Q: What chemical problem does this site pose?

A: The target, a SiaC family regulatory phosphoprotein domain-containing protein from Cytophagales, presents a hydrophobic patch on a helix and neighboring strand, bordered by acidic side chains. A binder must cover the patch while accommodating those charges. All structures and binding effects here are computed; no binder has been made or tested.

Q: These are the sequences.

Target: MNSLVIAKEKYTPGVLFNTATNIFKISGESYSEDAFVFYGILLNWVDEYLRINDRPITLNFHFTYFNTSSSEAIFQLLDRLDKFARNKKKAVEVNWHVQDGDPDMIEDGKYYRDNFDALFFHIFS

Starting minibinder: KSKKIEILLAKLVELIEKAMEGEVSEEEMKKEFEEFEEEVEEFMKQDLTEREKRVASLFKAAAKFLANNGGSMSPDQLNSIIKLLEKAVSQ

Backbone model:
Amino acid sequence: MNSLVIAKEKYTPGVLFNTATNIFKISGESYSEDAFVFYGILLNWVDEYLRINDRPITLNFHFTYFNTSSSEAIFQLLDRLDKFARNKKKAVEVNWHVQDGDPDMIEDGKYYRDNFDALFFHIFS
Amino acid sequence: KSKKIEILLAKLVELIEKAMEGEVSEEEMKKEFEEFEEEVEEFMKQDLTEREKRVASLFKAAAKFLANNGGSMSPDQLNSIIKLLEKAVSQ
Repeated sequence: MNSLVIAKEKYTPGVLFNTATNIFKISGESYSEDAFVFYGILLNWVDEYLRINDRPITLNFHFTYFNTSSSEAIFQLLDRLDKFARNKKKAVEVNWHVQDGDPDMIEDGKYYRDNFDALFFHIFS
Repeated sequence: KSKKIEILLAKLVELIEKAMEGEVSEEEMKKEFEEFEEEVEEFMKQDLTEREKRVASLFKAAAKFLANNGGSMSPDQLNSIIKLLEKAVSQ
């Protein structure tokens, strides 16, 4: 299955889900009114990939900001990865990178970490 | 430069525009997006450049999303997908 690549824009994050390395990255701002569309495409891609993938995954977050609808979509992404880790018994590492020690972003990272027991979730601030 | 990528873009945009117009059933639109997804799969079996692989992968992901959700989407949401696809080709 080929990698998913979406260029970073002013209000939507950059996406590089590299299927050759299984190192996934989401970066930038997520403030689009069309978060359903953007994350809907991404989540459908992930659903297909997780059915065929049998290797560990690393997911790196480099958000500088995200709105409430993006927060819900991020939760849905992590839930899919948590279930994948449980069901296929493959390691999933999640690295939550915080810019400039932003306390709100640190708290968001802790919220996700505490909700997903099967992920190796690290916060870097 | 990839003439096939531009043809595939034009086909996918046409399908999205048909969905906006509401002239065909959700079931028929789902079938058309699934058929487009299959056409992209056949294209992806060729010896492609990295750019062609990236763009085709996005077309397939978008078509799959549209097959499952296109009937419940507003014209503004559908137009947002068109803009995303056009930008990917222009890069």

Each round changes the reference, the best binder so far. What does A61Y/F65H do in helix 3?

A: It is predicted to bind far worse. In the reference, A61 lies against target W45, and F65 covers target F36, V37, G40 and I41. The variant has no reliable pose. Crowding at 61 or lost hydrophobic cover at 65 could be responsible.

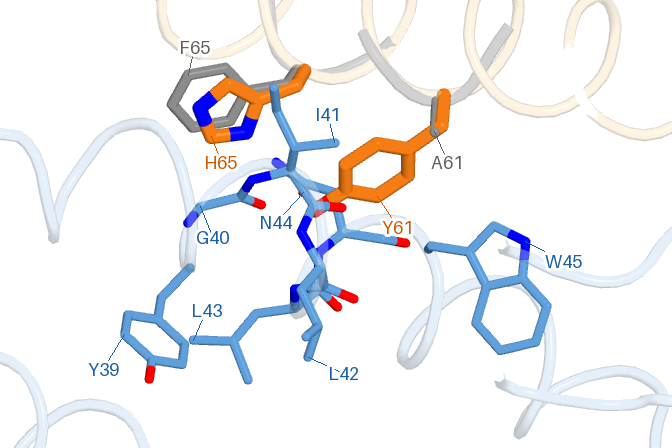
A61Y/F65H overlaid on the reference pose near target G40, I41 and W45, with old side chains gray, new ones orange and target residues blue. Dashes in these pictures mark polar contacts in a single prediction; the description keeps to bonds found in a majority of the models.

Q: What about S80D, in helix 4?

A: A large reduction in affinity is expected. S80 hydrogen-bonds to target D34, and aspartate would put one negative charge beside another. Repulsion is plausible, though the variant cannot be placed with confidence.

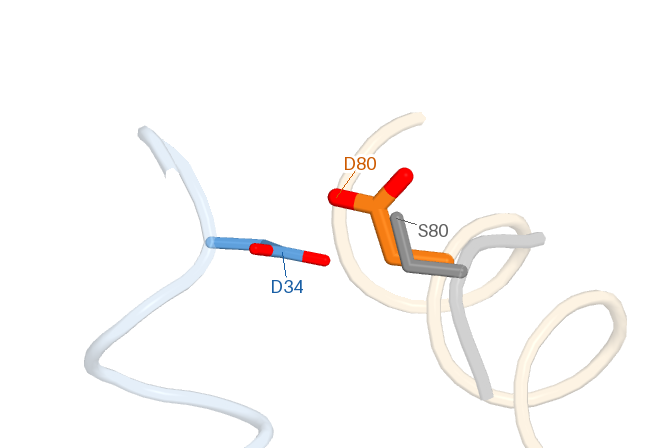
S80D beside target D34.

Q: And R54H, in helix 3?

A: This is predicted to bind far better and becomes the reference. Both side chains rest against target V5, so the contacts do not explain the gain. A compact, mostly neutral ring may suit that hydrophobic strand residue better than a long cation.

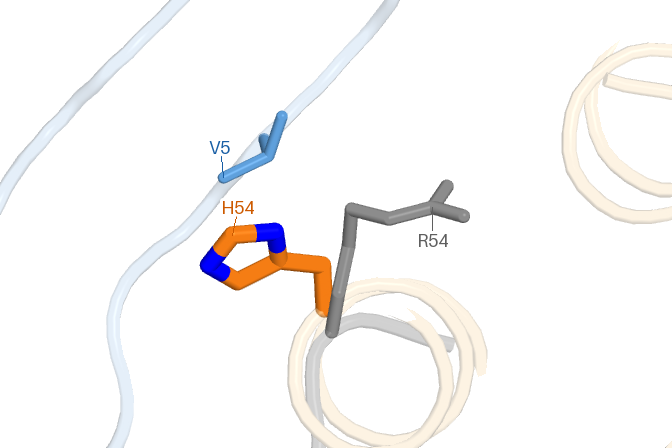
R54H beside target V5.

Q: How does S80E fare?

A: It is far inferior by the score. S80 has no persistent contact in the current reference, while glutamate reaches target V37. As with aspartate, a negative charge near target D34 is the likely liability.

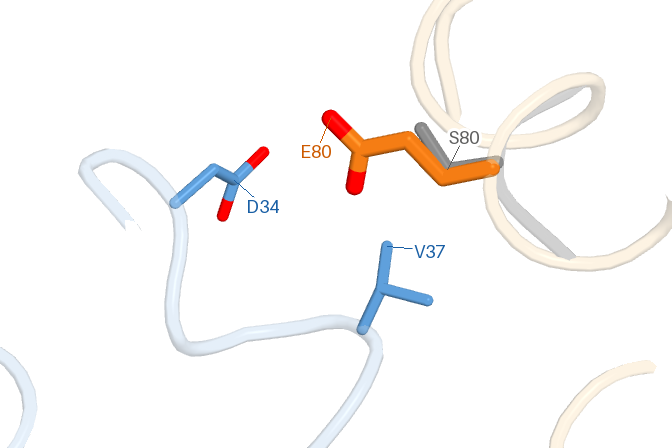
S80E with target D34 and V37.

Q: What happens with F65W?

A: It is predicted to destabilize the complex greatly. F65 fits against target F36, V37, G40, I41 and N44, whereas tryptophan yields no dependable pose. Glycine leaves room for a ring on the target helix, but perhaps not for the larger indole.

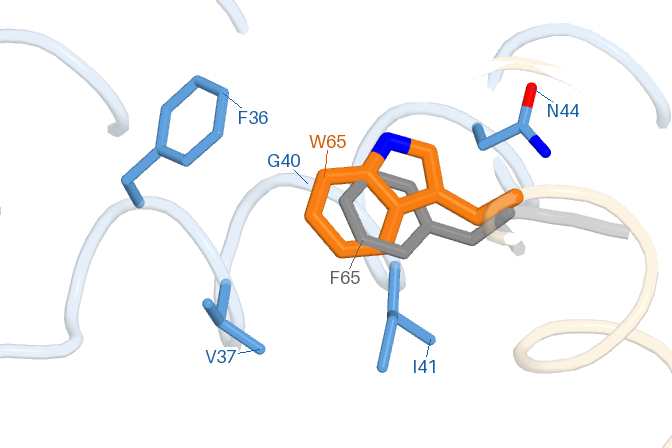
F65W with target F36, V37, G40, I41 and N44.

Q: And F65Y/I81M?

A: The pair is predicted to be very harmful. Y65 keeps target G40, I41 and N44 but loses F36 and V37. In helix 4, M81 retains target V37 and adds I41, while binder Q77 and L84 also gain contacts. These do not compensate. The hydroxyl may displace the ring, but neither replacement is isolated.

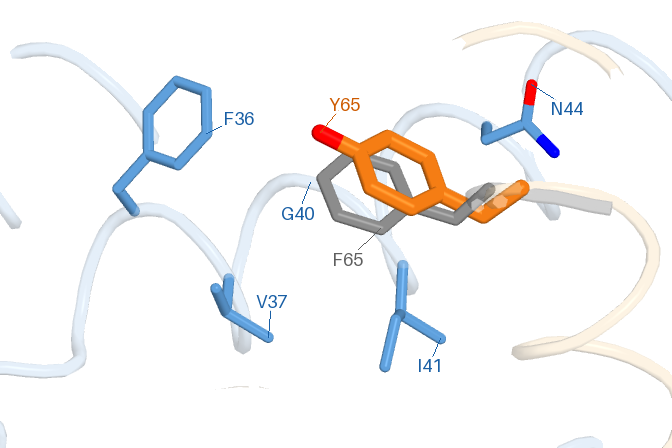
F65Y with target F36, V37, G40, I41 and N44.

Q: What comes of A61V/N69S, both in helix 3?

A: Predicted binding is much worse. A61 meets target W45 and N69 only grazes target N44; the variant's pose is uncertain. Branched valine may crowd a space that suits a methyl group, although N69S could contribute.

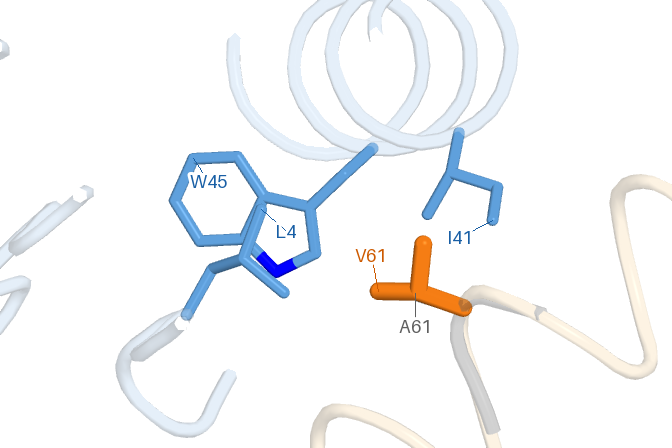
A61V overlaid on the reference pose near target L4, I41 and W45.

Q: What about H54R/A62L, in the same helix?

A: It is expected to reduce affinity sharply, and no trustworthy pose emerges. It removes the histidine on target V5, reversing the earlier gain. A62 only brushes target I41, and leucine might not fit there, but its own effect is unknown.

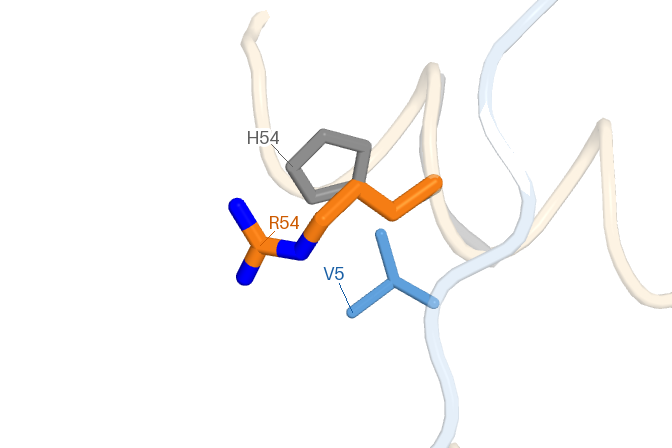
H54R overlaid on the reference pose beside target V5.

Q: How does S80F/K87N do in helix 4?

A: The pair is predicted to stabilize the complex and is carried forward. Where serine had no lasting contact, F80 spreads over target T12, D34, V37 and F38. N87 largely gives up lysine's contact with target E9, and binder M73 now meets target V37. An uncharged ring plausibly extends the hydrophobic cover without the repulsion an acid brings, though the credit belongs to the pair.

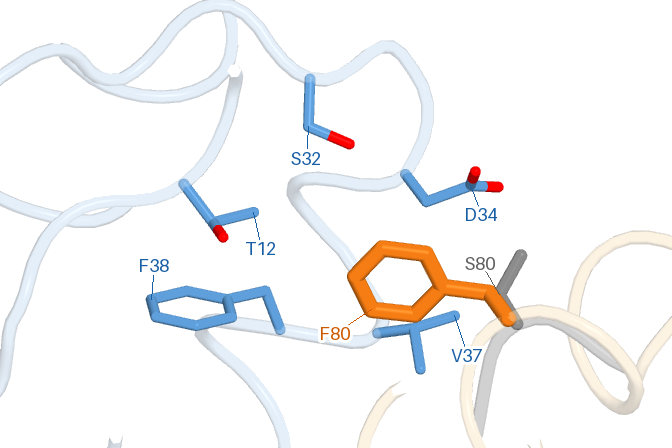
S80F with target T12, S32, D34, V37 and F38.

Q: And A61L/M73V?

A: By the score, it is far inferior. L61 still touches target W45, but V73, in a binder loop, almost loses target V37. Binder S57 loses its hydrogen bonds to the backbone of target N2 and S3, and binder K60 its salt bridge to target E48. Leucine may be wedging helix 3 away.

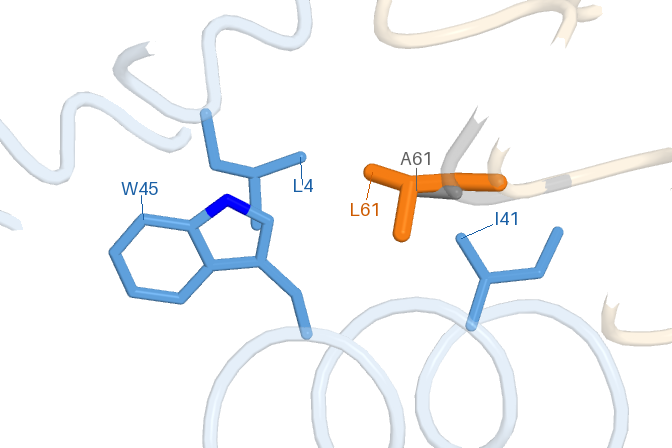
A61L with target L4, I41 and W45.

Q: What does A61V/L84N do?

A: Much weaker binding is predicted, with no reliable pose. Besides enlarging the residue facing target W45, it puts a polar amide in helix 4 where L84 lightly touches target I6, F38 and I41. Either change could disturb this hydrophobic region.

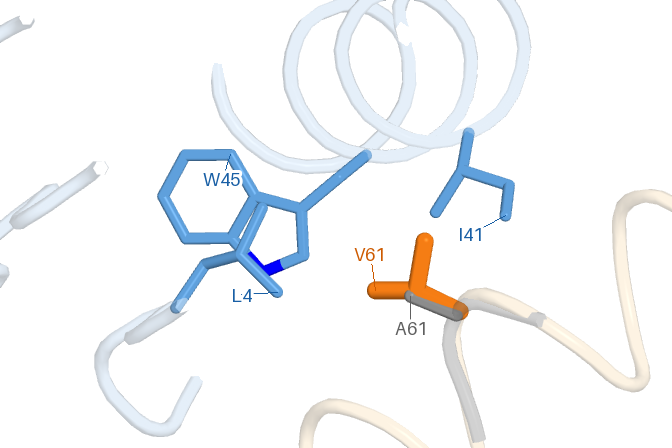
A61V overlaid on the reference pose near target L4, I41 and W45.

Q: And H54Y/A61V?

A: This is predicted to destabilize the complex markedly. Y54 keeps target V5 and adds S3, and V61 stays on target W45. However, binder S57 loses its bond to the target N2 backbone, and F65 loses target F36 and V37. That again suggests bulk at 61 shifts the helix, though tyrosine may share the blame.

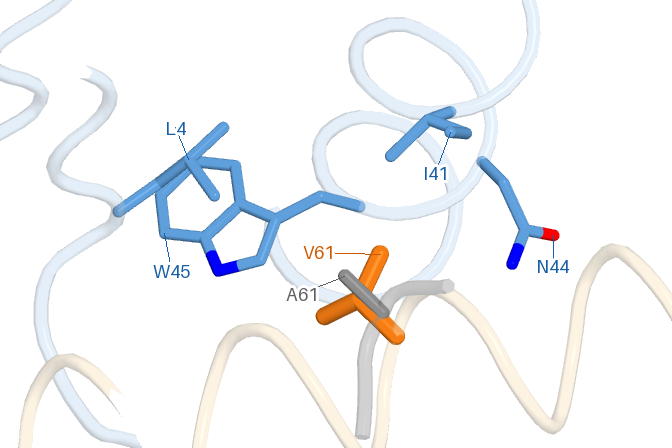
A61V with target L4, I41, N44 and W45.

Q: What about I81V/N87Y, in helix 4?

A: A steep drop in affinity is expected. Position 81 trades target V37 for I41, and Y87 loses asparagine's faint touch on target E9. Binder F80 loses target T12, and binder K64 its salt bridge to target E48. The shorter valine may let helix 4 settle differently, but its effect is not isolated.

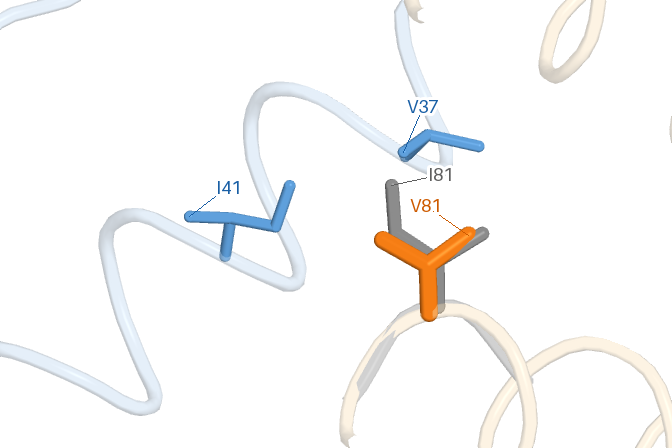
I81V near target V37 and I41, with the old binder overlaid on the new pose.

Q: How does M44E/D76R fare?

A: It is expected to enhance affinity and becomes the reference. In helix 2, E44 hydrogen-bonds to target N2, which methionine merely lay against. In helix 4, D76 had no stable contact, whereas R76 forms salt bridges with target E33 and D34. Binder K53 and S57 gain packing against target N2, and S57 bonds to target W45, although K60 loses its bridge to target E48. Charge reversal suits the acidic loop, but either replacement may contribute.

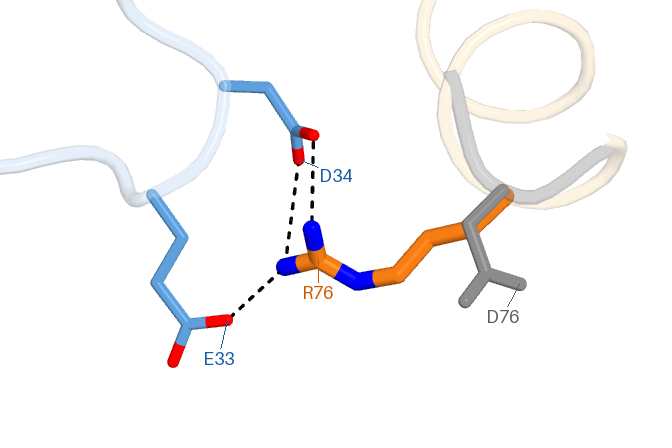
D76R with target E33 and D34.

Q: And K64G/L78F?

A: This pair is superior by the score and is kept. K64, in helix 3, sat near the positive target R51; glycine removes that charge and just skims target N44. Neither residue at 78, in helix 4, contacts the target consistently. Relief of repulsion is possible, but the contacts explain little: binder E41 now approaches the like-charged target E48, and binder M73 and Q91 lose target V37 and A7, respectively.

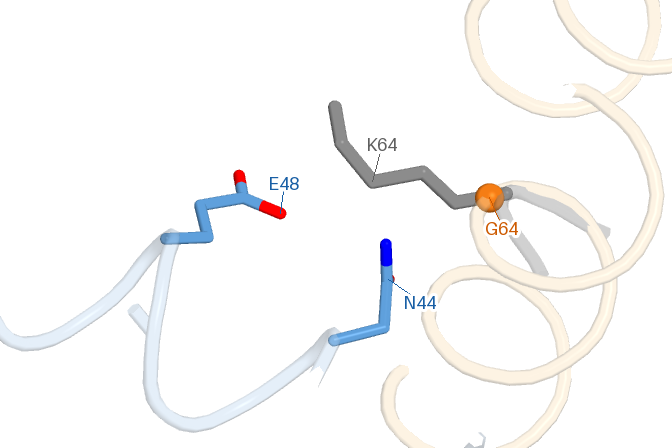
K64G with target N44 and E48.

Q: What does S57Q do in helix 3?

A: It is predicted to be harmless but no better, so serine stays. Glutamine keeps the hydrogen bond to the target N2 backbone, loses the one to S3, and lies against target W45 instead of bonding to it. Binder E41 no longer sits close to target E48, which may offset the lost bonds.

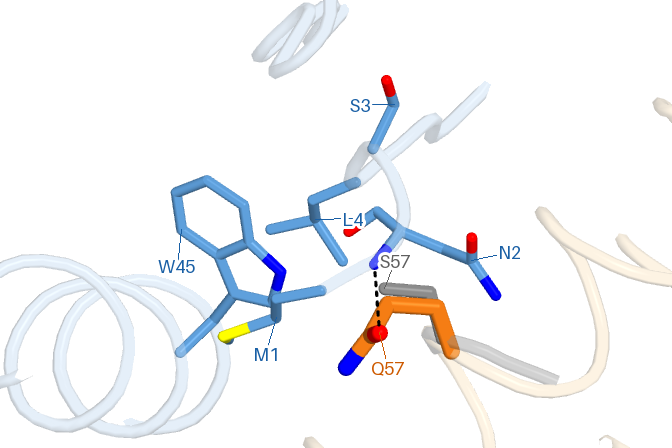
S57Q with target N2, S3, L4 and W45.

Q: Which design is best overall?

A: The one carrying M44E/R54H/K64G/D76R/L78F/S80F/K87N. It is predicted to bind far better than the start, with a confidently modelled interface.

Final minibinder: KSKKIEILLAKLVELIEKAMEGEVSEEEMKKEFEEFEEEVEEFEKQDLTEREKHVASLFKAAAGFLANNGGSMSPRQFNFIIKLLENAVSQ

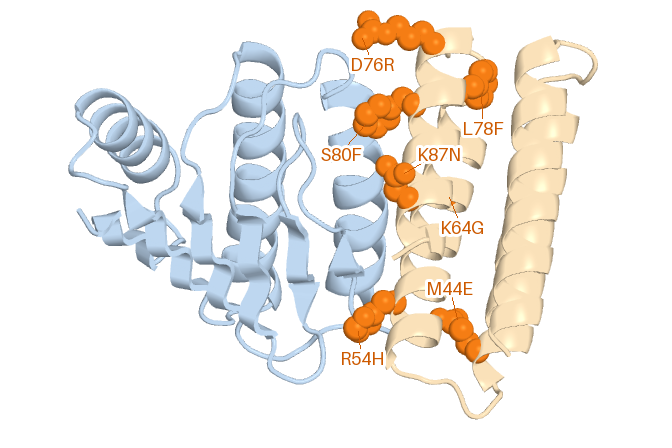
The final complex, with the target pale blue, the binder pale orange and side chains that differ from the start as orange spheres.

Q: What does this target want from a binder?

A: The predictions favor a closely fitted hydrophobic center: F65 over target F36, V37, G40 and I41, I81 on target V37 and I41, L58 on target L4 and I6, and a small A61 against target W45. Around it, they favor histidine over arginine at 54, and a hydrogen-bonding serine or glutamine at 57 beside the target's N-terminal backbone. F80 reaching target F38, R76 facing target E33 and D34, and E44 bonding to target N2 also appear favorable, though each arrived in a pair.

They disfavor acids at 80 and tryptophan at 65. Every variant that enlarges A61, puts a more polar ring at 65 or replaces I81 also fares much worse, although each carries a second replacement.